User: The target is a FimD/PapC C-terminal domain-containing protein from Enterobacterales, possibly just one domain of it: SFNSAKVRFIQQSLMTLTHRGKPVPFGAMVSRDDNGSDTIVGEDGEVYLSGLSPAGTLKIQWGEGSDKQCSVKYQLPESKQPLLRLKTECI

The binder is a nanobody, starting from this sequence: EVQLVESGGGTVQPGGSLRLSCEVSGTDFRIALMGWDRQAPGKQRELVATITSGDVTKYADSVKGRFAISRDKDKNTVYLEMNNLKPEDTAVYYCDVWIFPRGSSPPERSWGQGTQVTVSS

Predicted complex (target, then binder):
Amino acid sequence: SFNSAKVRFIQQSLMTLTHRGKPVPFGAMVSRDDNGSDTIVGEDGEVYLSGLSPAGTLKIQWGEGSDKQCSVKYQLPESKQPLLRLKTECI
Amino acid sequence: EVQLVESGGGTVQPGGSLRLSCEVSGTDFRIALMGWDRQAPGKQRELVATITSGDVTKYADSVKGRFAISRDKDKNTVYLEMNNLKPEDTAVYYCDVWIFPRGSSPPERSWGQGTQVTVSS
Repeated sequence: SFNSAKVRFIQQSLMTLTHRGKPVPFGAMVSRDDNGSDTIVGEDGEVYLSGLSPAGTLKIQWGEGSDKQCSVKYQLPESKQPLLRLKTECI
Repeated sequence: EVQLVESGGGTVQPGGSLRLSCEVSGTDFRIALMGWDRQAPGKQRELVATITSGDVTKYADSVKGRFAISRDKDKNTVYLEMNNLKPEDTAVYYCDVWIFPRGSSPPERSWGQGTQVTVSS
């Protein structure tokens, strides 16, 4: 008999998030509803997400109160590309 | 490479005050968020306070009204003013920063070595 190793590539996603017509603020905290680790929003509302579930919800927060947070519902398209690029409104 | 230097810990009586400082130095990075975590003996590390590059603050419920986070943009330094300290605030406090080391790279999270805060009667 023989053994073969299968290598699974972790899907990388780059989302550009807007809220009320503006980029989500630099430094906003991003929480995932899967088992993924929190991350943070970079420049121009960009957030890099490794191993994101095919669909889910992100919670974005940059302060206290409802006016300093928003949510993203997402559904990743099927893709063979190593990096998915999405533009998404954070409501 | 990013270096974090924490200071200001010590031993105080209940009701006392301390001010922690953390200076972030290095090259080729941008700081997105700065803050403080703490870890008491036998407990998990918990977030205490954060401040964004836009000066938006967030606090753990257990410290609201007693602790104040602030920063000095010119020195890349974050401060934690701790007032009305209680025995349950006893912990090692870690400077906790999120940085973007290069362009569109994913962010990195760095912690300092920690500074001990002890509140004892």

Where does it sit?

Reply: It covers a patch of strands and loops. With each chain numbered sequentially, not by an antibody scheme, the binder's CDR1 and CDR3 gather around target F26 and I40, with salt bridging to target E43 at the edge. CDR2 lies along target Q61 to E64, where framework K64 adds a salt bridge. All structures and binding changes here are computed, not measured, and reflect how a model rates each variant's interface. Each step makes one binder substitution in the parent, the best design so far.

User: I'm tempted to drop I31H from the panel. Would that mean missing a better binder?

Reply: No, drop it; predicted binding declines sharply. I31 in CDR1 only grazes target F26, and with histidine the model cannot place the binder reliably. So slight a contact doesn't explain the loss; the isoleucine may help shape the loop.

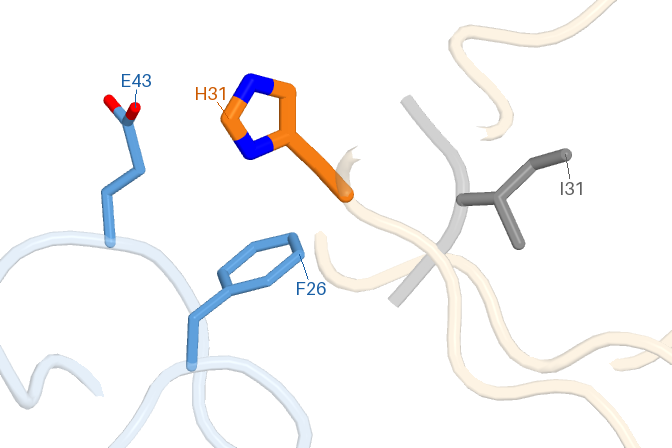
I31H laid onto the parent's pose near target F26 and E43, with the old side chain gray, the new one orange and target residues blue. Dashes in these pictures mark polar contacts in a single prediction; the discussion ignores those that don't recur across predictions.

User: Can I order F100N without worrying about losing binding?

Reply: No, binding is predicted to drop. F100 in CDR3 rests against target F26, I40, V41 and G42, and the asparagine variant has no dependable pose. A small polar amide is probably a poor replacement for a ring covering this hydrophobic surface.

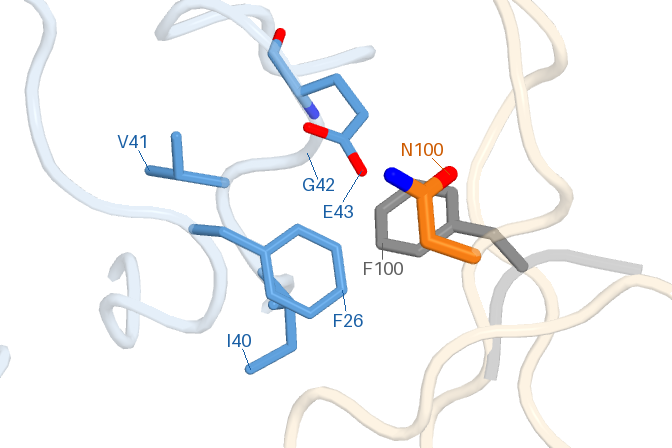
F100N with target F26, I40, V41, G42 and E43.

User: Is W98K something I'd regret ordering, binding-wise?

Reply: Not really; predicted binding is about unchanged. W98 in CDR3 spans target M29, T39 and I40, while lysine keeps only I40, presumably through its carbon chain. The tryptophan's wider reach seems to add little.

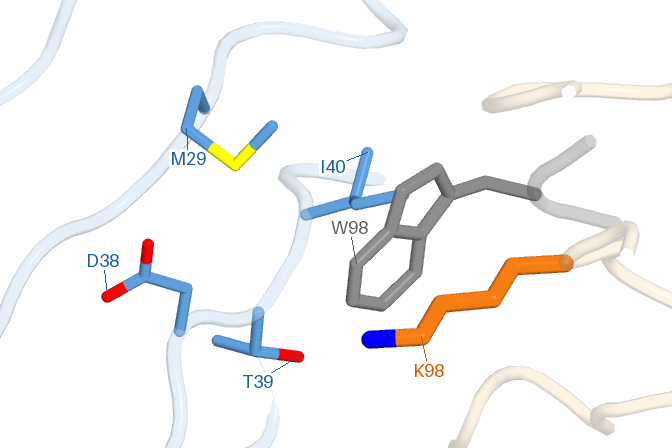
W98K with target M29, D38, T39 and I40.

User: Would dropping R30N mean missing a better binder?

Reply: No, it should bind about the same. R30 in CDR1 lies against target F26 and forms a salt bridge with target E43; asparagine merely brushes F26. Elsewhere, binder W98 gains target D38 and binder V56 loses target W62. The salt bridge appears dispensable.

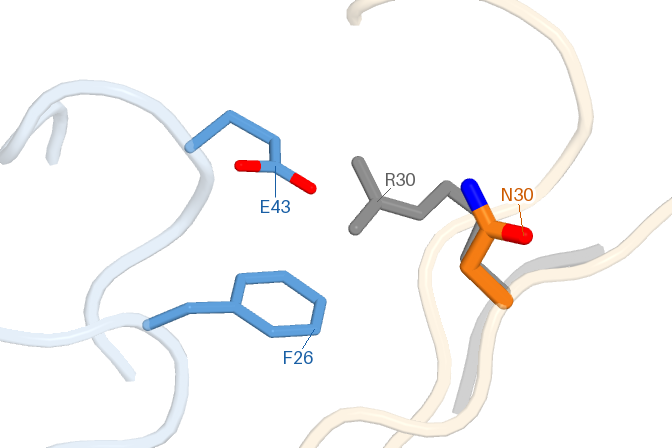
R30N beside target F26 and E43.

User: Can I order L33F and expect to keep binding?

Reply: No, modelled binding falls. L33 in CDR1 touches target I40, and phenylalanine adds target M29. Binder S53 gains a hydrogen bond to the backbone of target F26, while binder V56 loses target W62. The added contacts don't pay off, perhaps because the ring nudges the binder out of its preferred fit.

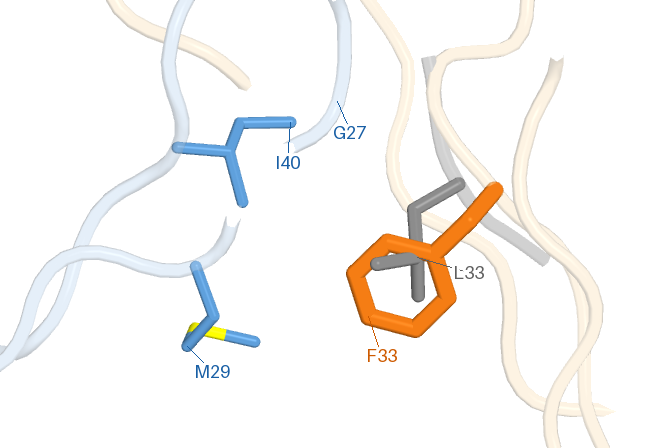
L33F with target G27, M29 and I40.

User: Would I regret ordering F100K?

Reply: Probably; predicted binding gets much worse. The ring's contacts with target F26 and I40 to G42 give way to an uncertain pose. Together with the asparagine result, this suggests the patch needs a nonpolar partner, and burying a charge there may be especially costly.

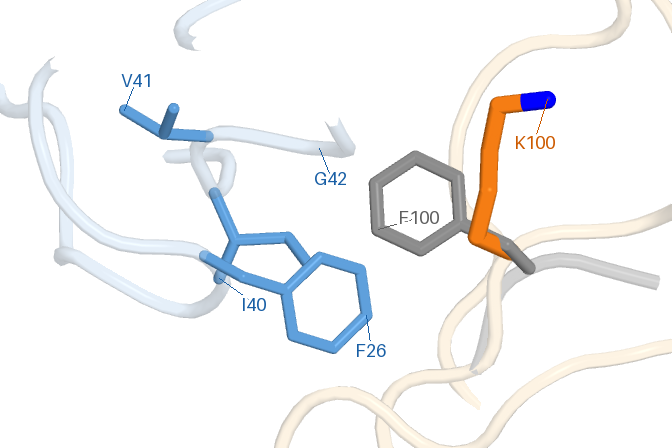
F100K with target F26, I40, V41 and G42.

User: If I cut R30Y, do I miss a better binder?

Reply: No, cut it; computed binding falls steeply. Where arginine meets target F26 and E43, tyrosine leaves the model without a settled arrangement. Asparagine gives up the salt bridge harmlessly, so the likelier problem is fitting a broad, rigid ring here.

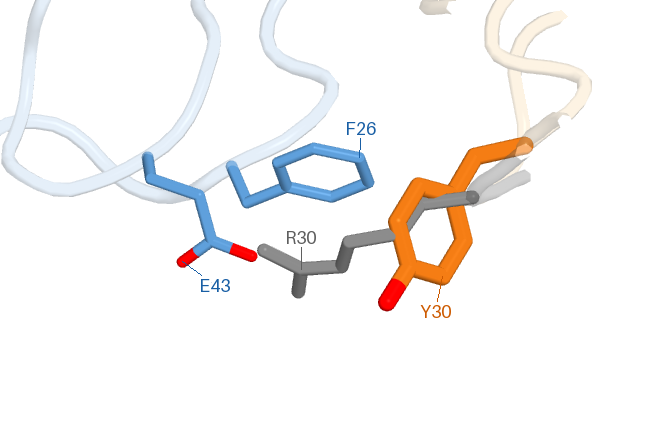
R30Y beside target F26 and E43.

User: Is I31R safe to order without losing binding?

Reply: No, binding is expected to drop. Arginine might in principle pair with target E43, but no reliable pose emerges. Both replacements hurt although I31 hardly meets target F26, which again hints at a role within the binder's loop.

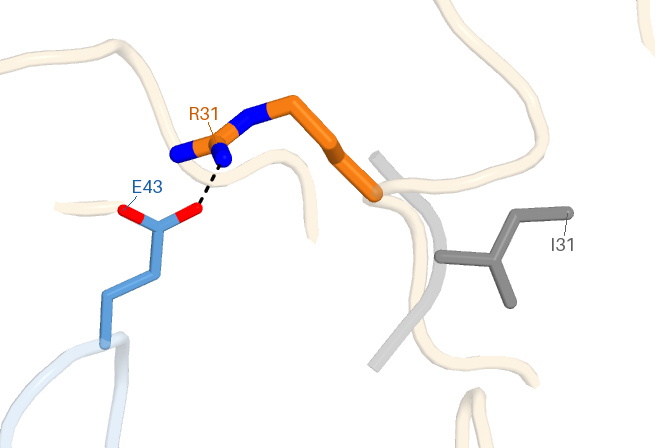
I31R near target E43.

User: Is A32F an order I'd regret?

Reply: Probably; it is predicted to bind far worse. A32 in CDR1 tucks its methyl group against target F26 and I40, and the phenylalanine variant cannot be placed with confidence. The surface is hydrophobic, but there is probably no room for a ring.

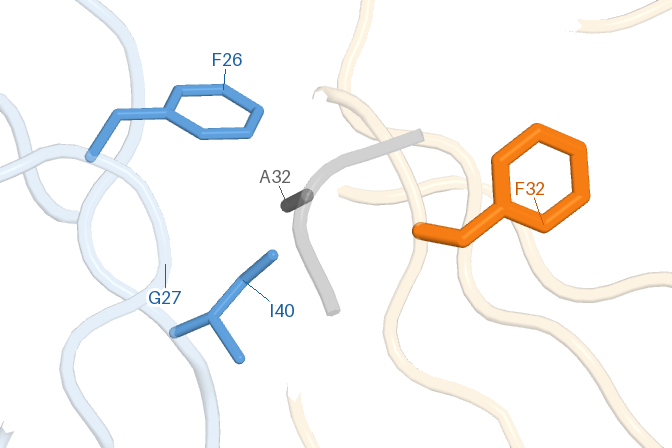
A32F with target F26, G27 and I40.

User: I'm inclined to drop L33G. Would I be passing up a better binder?

Reply: No, predicted binding stays about level. Glycine keeps only a trace of the leucine's contact with target I40, while binder K58 picks up target M29. Position 33 seems to tolerate losing bulk better than gaining it.

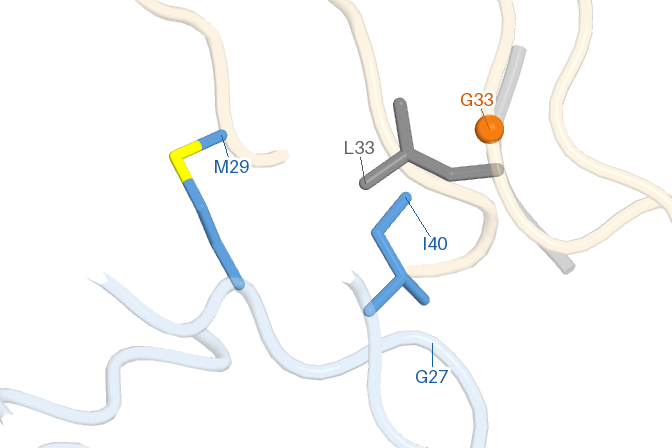
L33G with target G27, M29 and I40.

User: Can I order W98L without risking binding?

Reply: Yes, the prediction holds steady. Like lysine, leucine keeps target I40 and gives up M29 and T39, while binder S53 gains a hydrogen bond to the target's F26 backbone. A large aromatic looks unnecessary here.

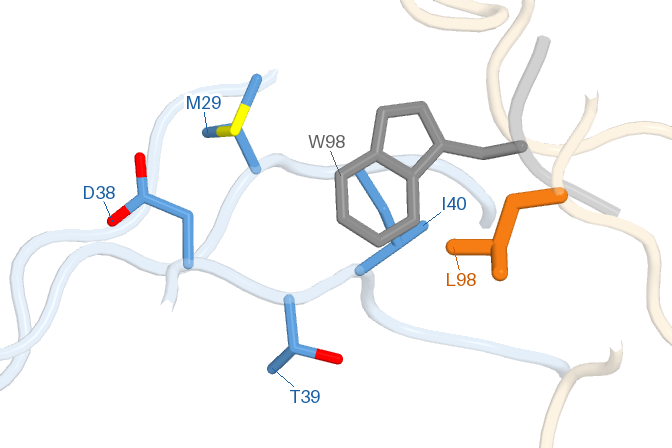
W98L with target M29, D38, T39 and I40.

User: Would I be sorry to have ordered K58H?

Reply: No, it improves predicted binding and becomes the parent. K58 in CDR2 hydrogen-bonds to target Q61. Histidine keeps that bond and also nestles against target Q61 and G63. Binder W98 gains target D38, while binder L33 eases away from target I40. A compact polar ring plausibly suits this spot because it can lie close to a glycine while still hydrogen-bonding.

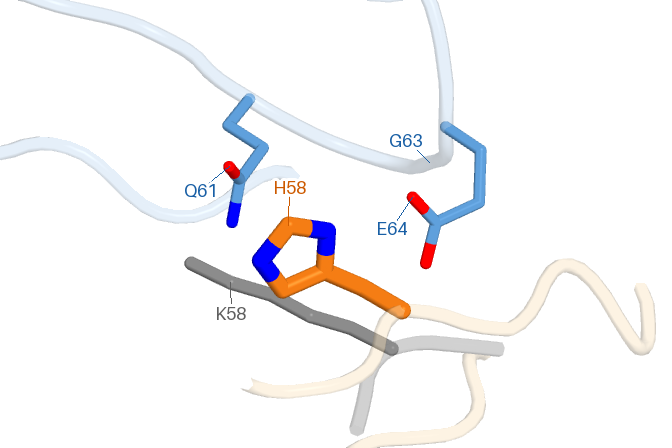
K58H with target Q61, G63 and E64.

User: Would leaving out L33K cost me a better binder?

Reply: No, leave it out; modelled binding declines. In this parent, L33 skims target G27, M29 and I40. Lysine settles against I40, but binder H58 loses its hydrogen bond to target Q61, and binder S53 and V56 lose target F26 and K68, respectively. Like phenylalanine, lysine reaches farther than leucine and may disturb the fit; its charge may also sit badly among nonpolar neighbors.

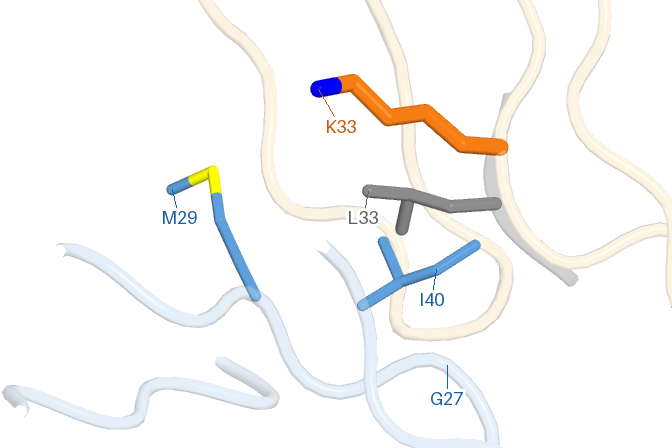
L33K with target G27, M29 and I40.

User: Can I order T57G without giving up binding?

Reply: Yes, binding is expected to hold. Threonine and glycine at this CDR2 position both only brush target G63 and E64. Binder S53 loses target F26 and binder H58 loses its bond to target Q61, so those losses alone probably don't explain the previous step's decline.

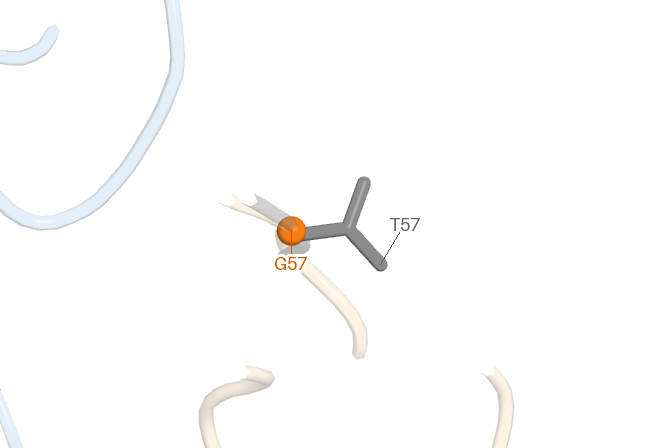
T57G, with no target residue close enough to be drawn.

User: Binding-wise, would I regret A32M?

Reply: Probably; predicted binding is much worse. A32 sits against target F26 in this parent, and methionine yields no trustworthy pose. A flexible chain fares as poorly as the rigid ring, which points to a lack of space.

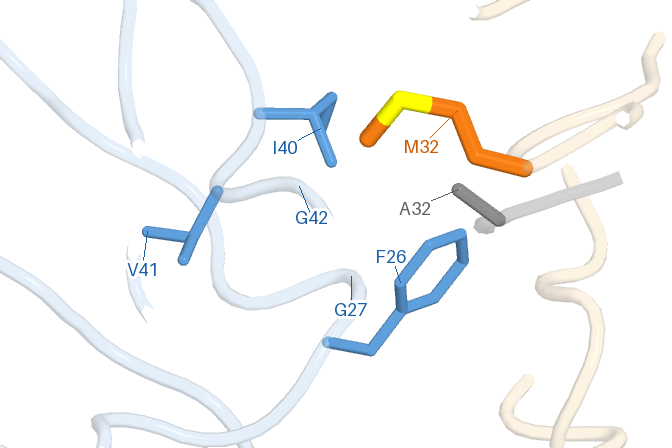
A32M with target F26, G27, I40, V41 and G42.

User: I'm tempted to drop S105F. Would that mean missing a better binder?

Reply: Yes, keep it; it is predicted to bind better and becomes the parent, retaining H58. S105 in CDR3 scarcely reaches target Y48, whereas phenylalanine spreads across target L14, G42, E46, V47 and Y48. Binder F100 loses target V41 and binder P106 loses Y48, but covering this largely hydrophobic strand surface apparently outweighs both.

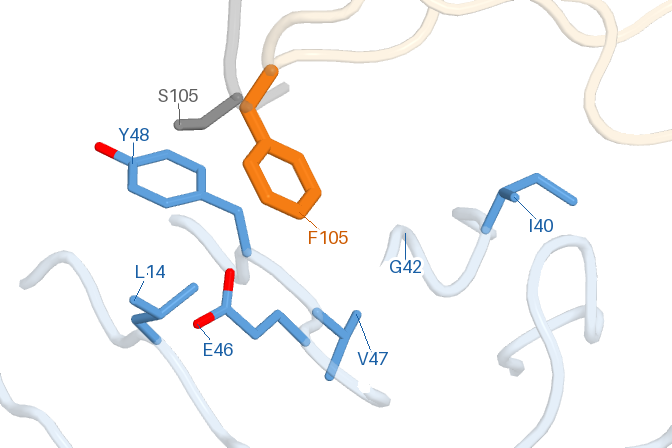
S105F with target L14, I40, G42, E46, V47 and Y48.

User: Can I order S53V without worrying about binding?

Reply: Yes, computed binding stays about the same. S53 in CDR2 touches target F26 only lightly in this parent, and valine makes firmer contact. The nonpolar pairing is reasonable but brings no clear gain.

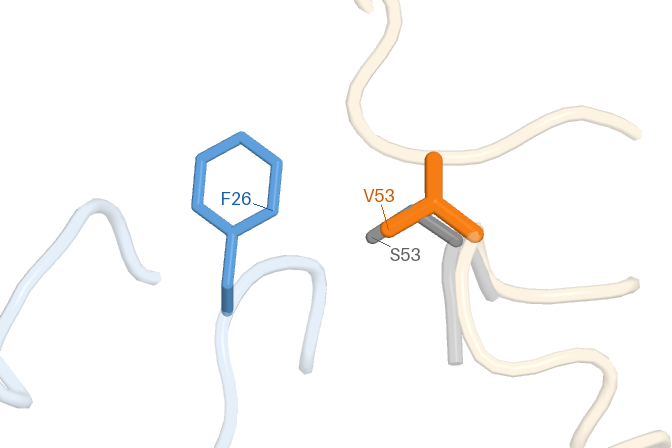
S53V beside target F26.

User: Is P106I something I'd regret ordering?

Reply: No, predicted binding improves, and it joins H58 and F105 in the parent. P106 in CDR3 has no stable target contact at this point, while isoleucine leans on target Y48. Binder F105 trades target G42 and E46 for L83, and binder F100 regains target V41. Binder L33 gains target M29, and binder W98 loses target D38. The branched chain likely suits the tyrosine ring, and removing proline may let the loop settle differently.

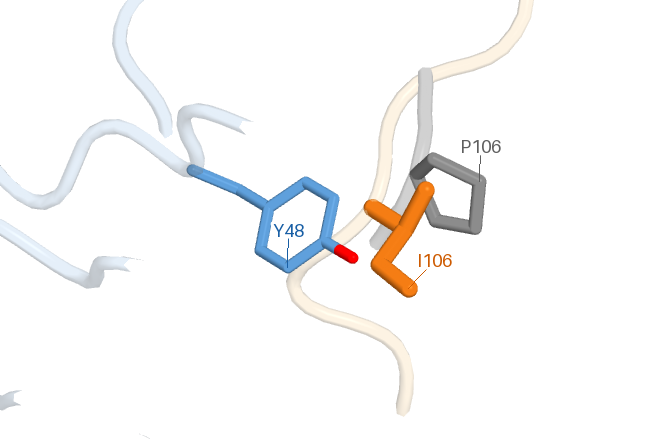
P106I beside target Y48.

User: Would skipping S53I mean missing a better binder?

Reply: No, it is modelled to bind about the same. Isoleucine turns the serine's glancing touch on target F26 into fuller contact, and binder W98 regains target D38. As with valine, extra nonpolar contact here seems to add little, so serine stays.

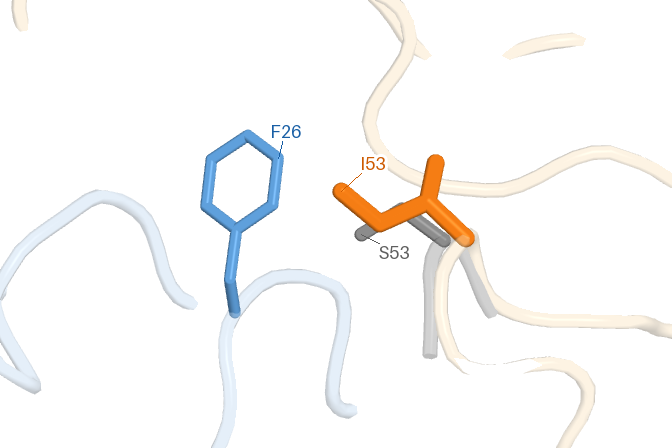
S53I beside target F26.

User: Which design comes out best?

Reply: The one combining K58H, S105F and P106I, with a confidently modelled interface and far better predicted binding than the start: EVQLVESGGGTVQPGGSLRLSCEVSGTDFRIALMGWDRQAPGKQRELVATITSGDVTHYADSVKGRFAISRDKDKNTVYLEMNNLKPEDTAVYYCDVWIFPRGSFIPERSWGQGTQVTVSS

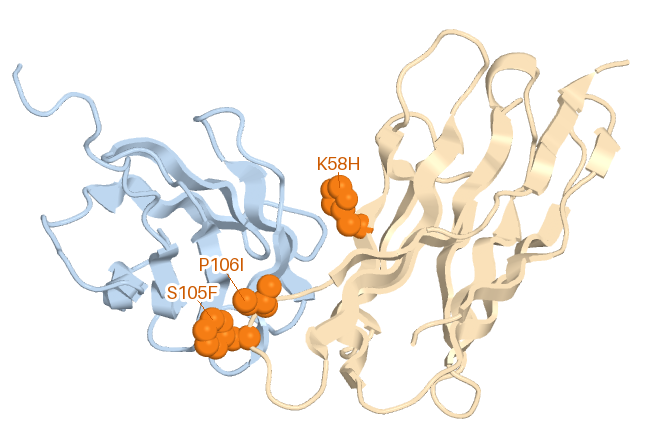
The final complex, with the target pale blue, the binder pale orange and side chains that differ from the start as orange spheres.

User: So what does this target want from a binder?

Reply: The predictions favor nonpolar cover for two neighboring surfaces. At target F26 and I40 to G42, they favor the aromatic F100 and a tiny A32, with I31 left intact. Around target L14, Y48 and L83, they favor a ring at binder 105 and a branched hydrophobic side chain at 106. At target Q61 and G63, they prefer histidine to lysine at binder 58.

Binder Y59 and K64 maintain a backbone hydrogen bond and a salt bridge with target E64, and binder P107 rests on target I40, but their importance is untested. Binder positions 53, 57 and 98 accept the replacements tried, and the salt bridge from binder R30 looks optional.

The changes the predictions disfavor are polar or charged side chains at binder 100, bulk at 32, histidine or arginine at 31, tyrosine at 30, and phenylalanine or lysine at 33. Added bulk appears to help where CDR3 can reach uncovered hydrophobic surface, and to hurt where CDR1 already fits closely.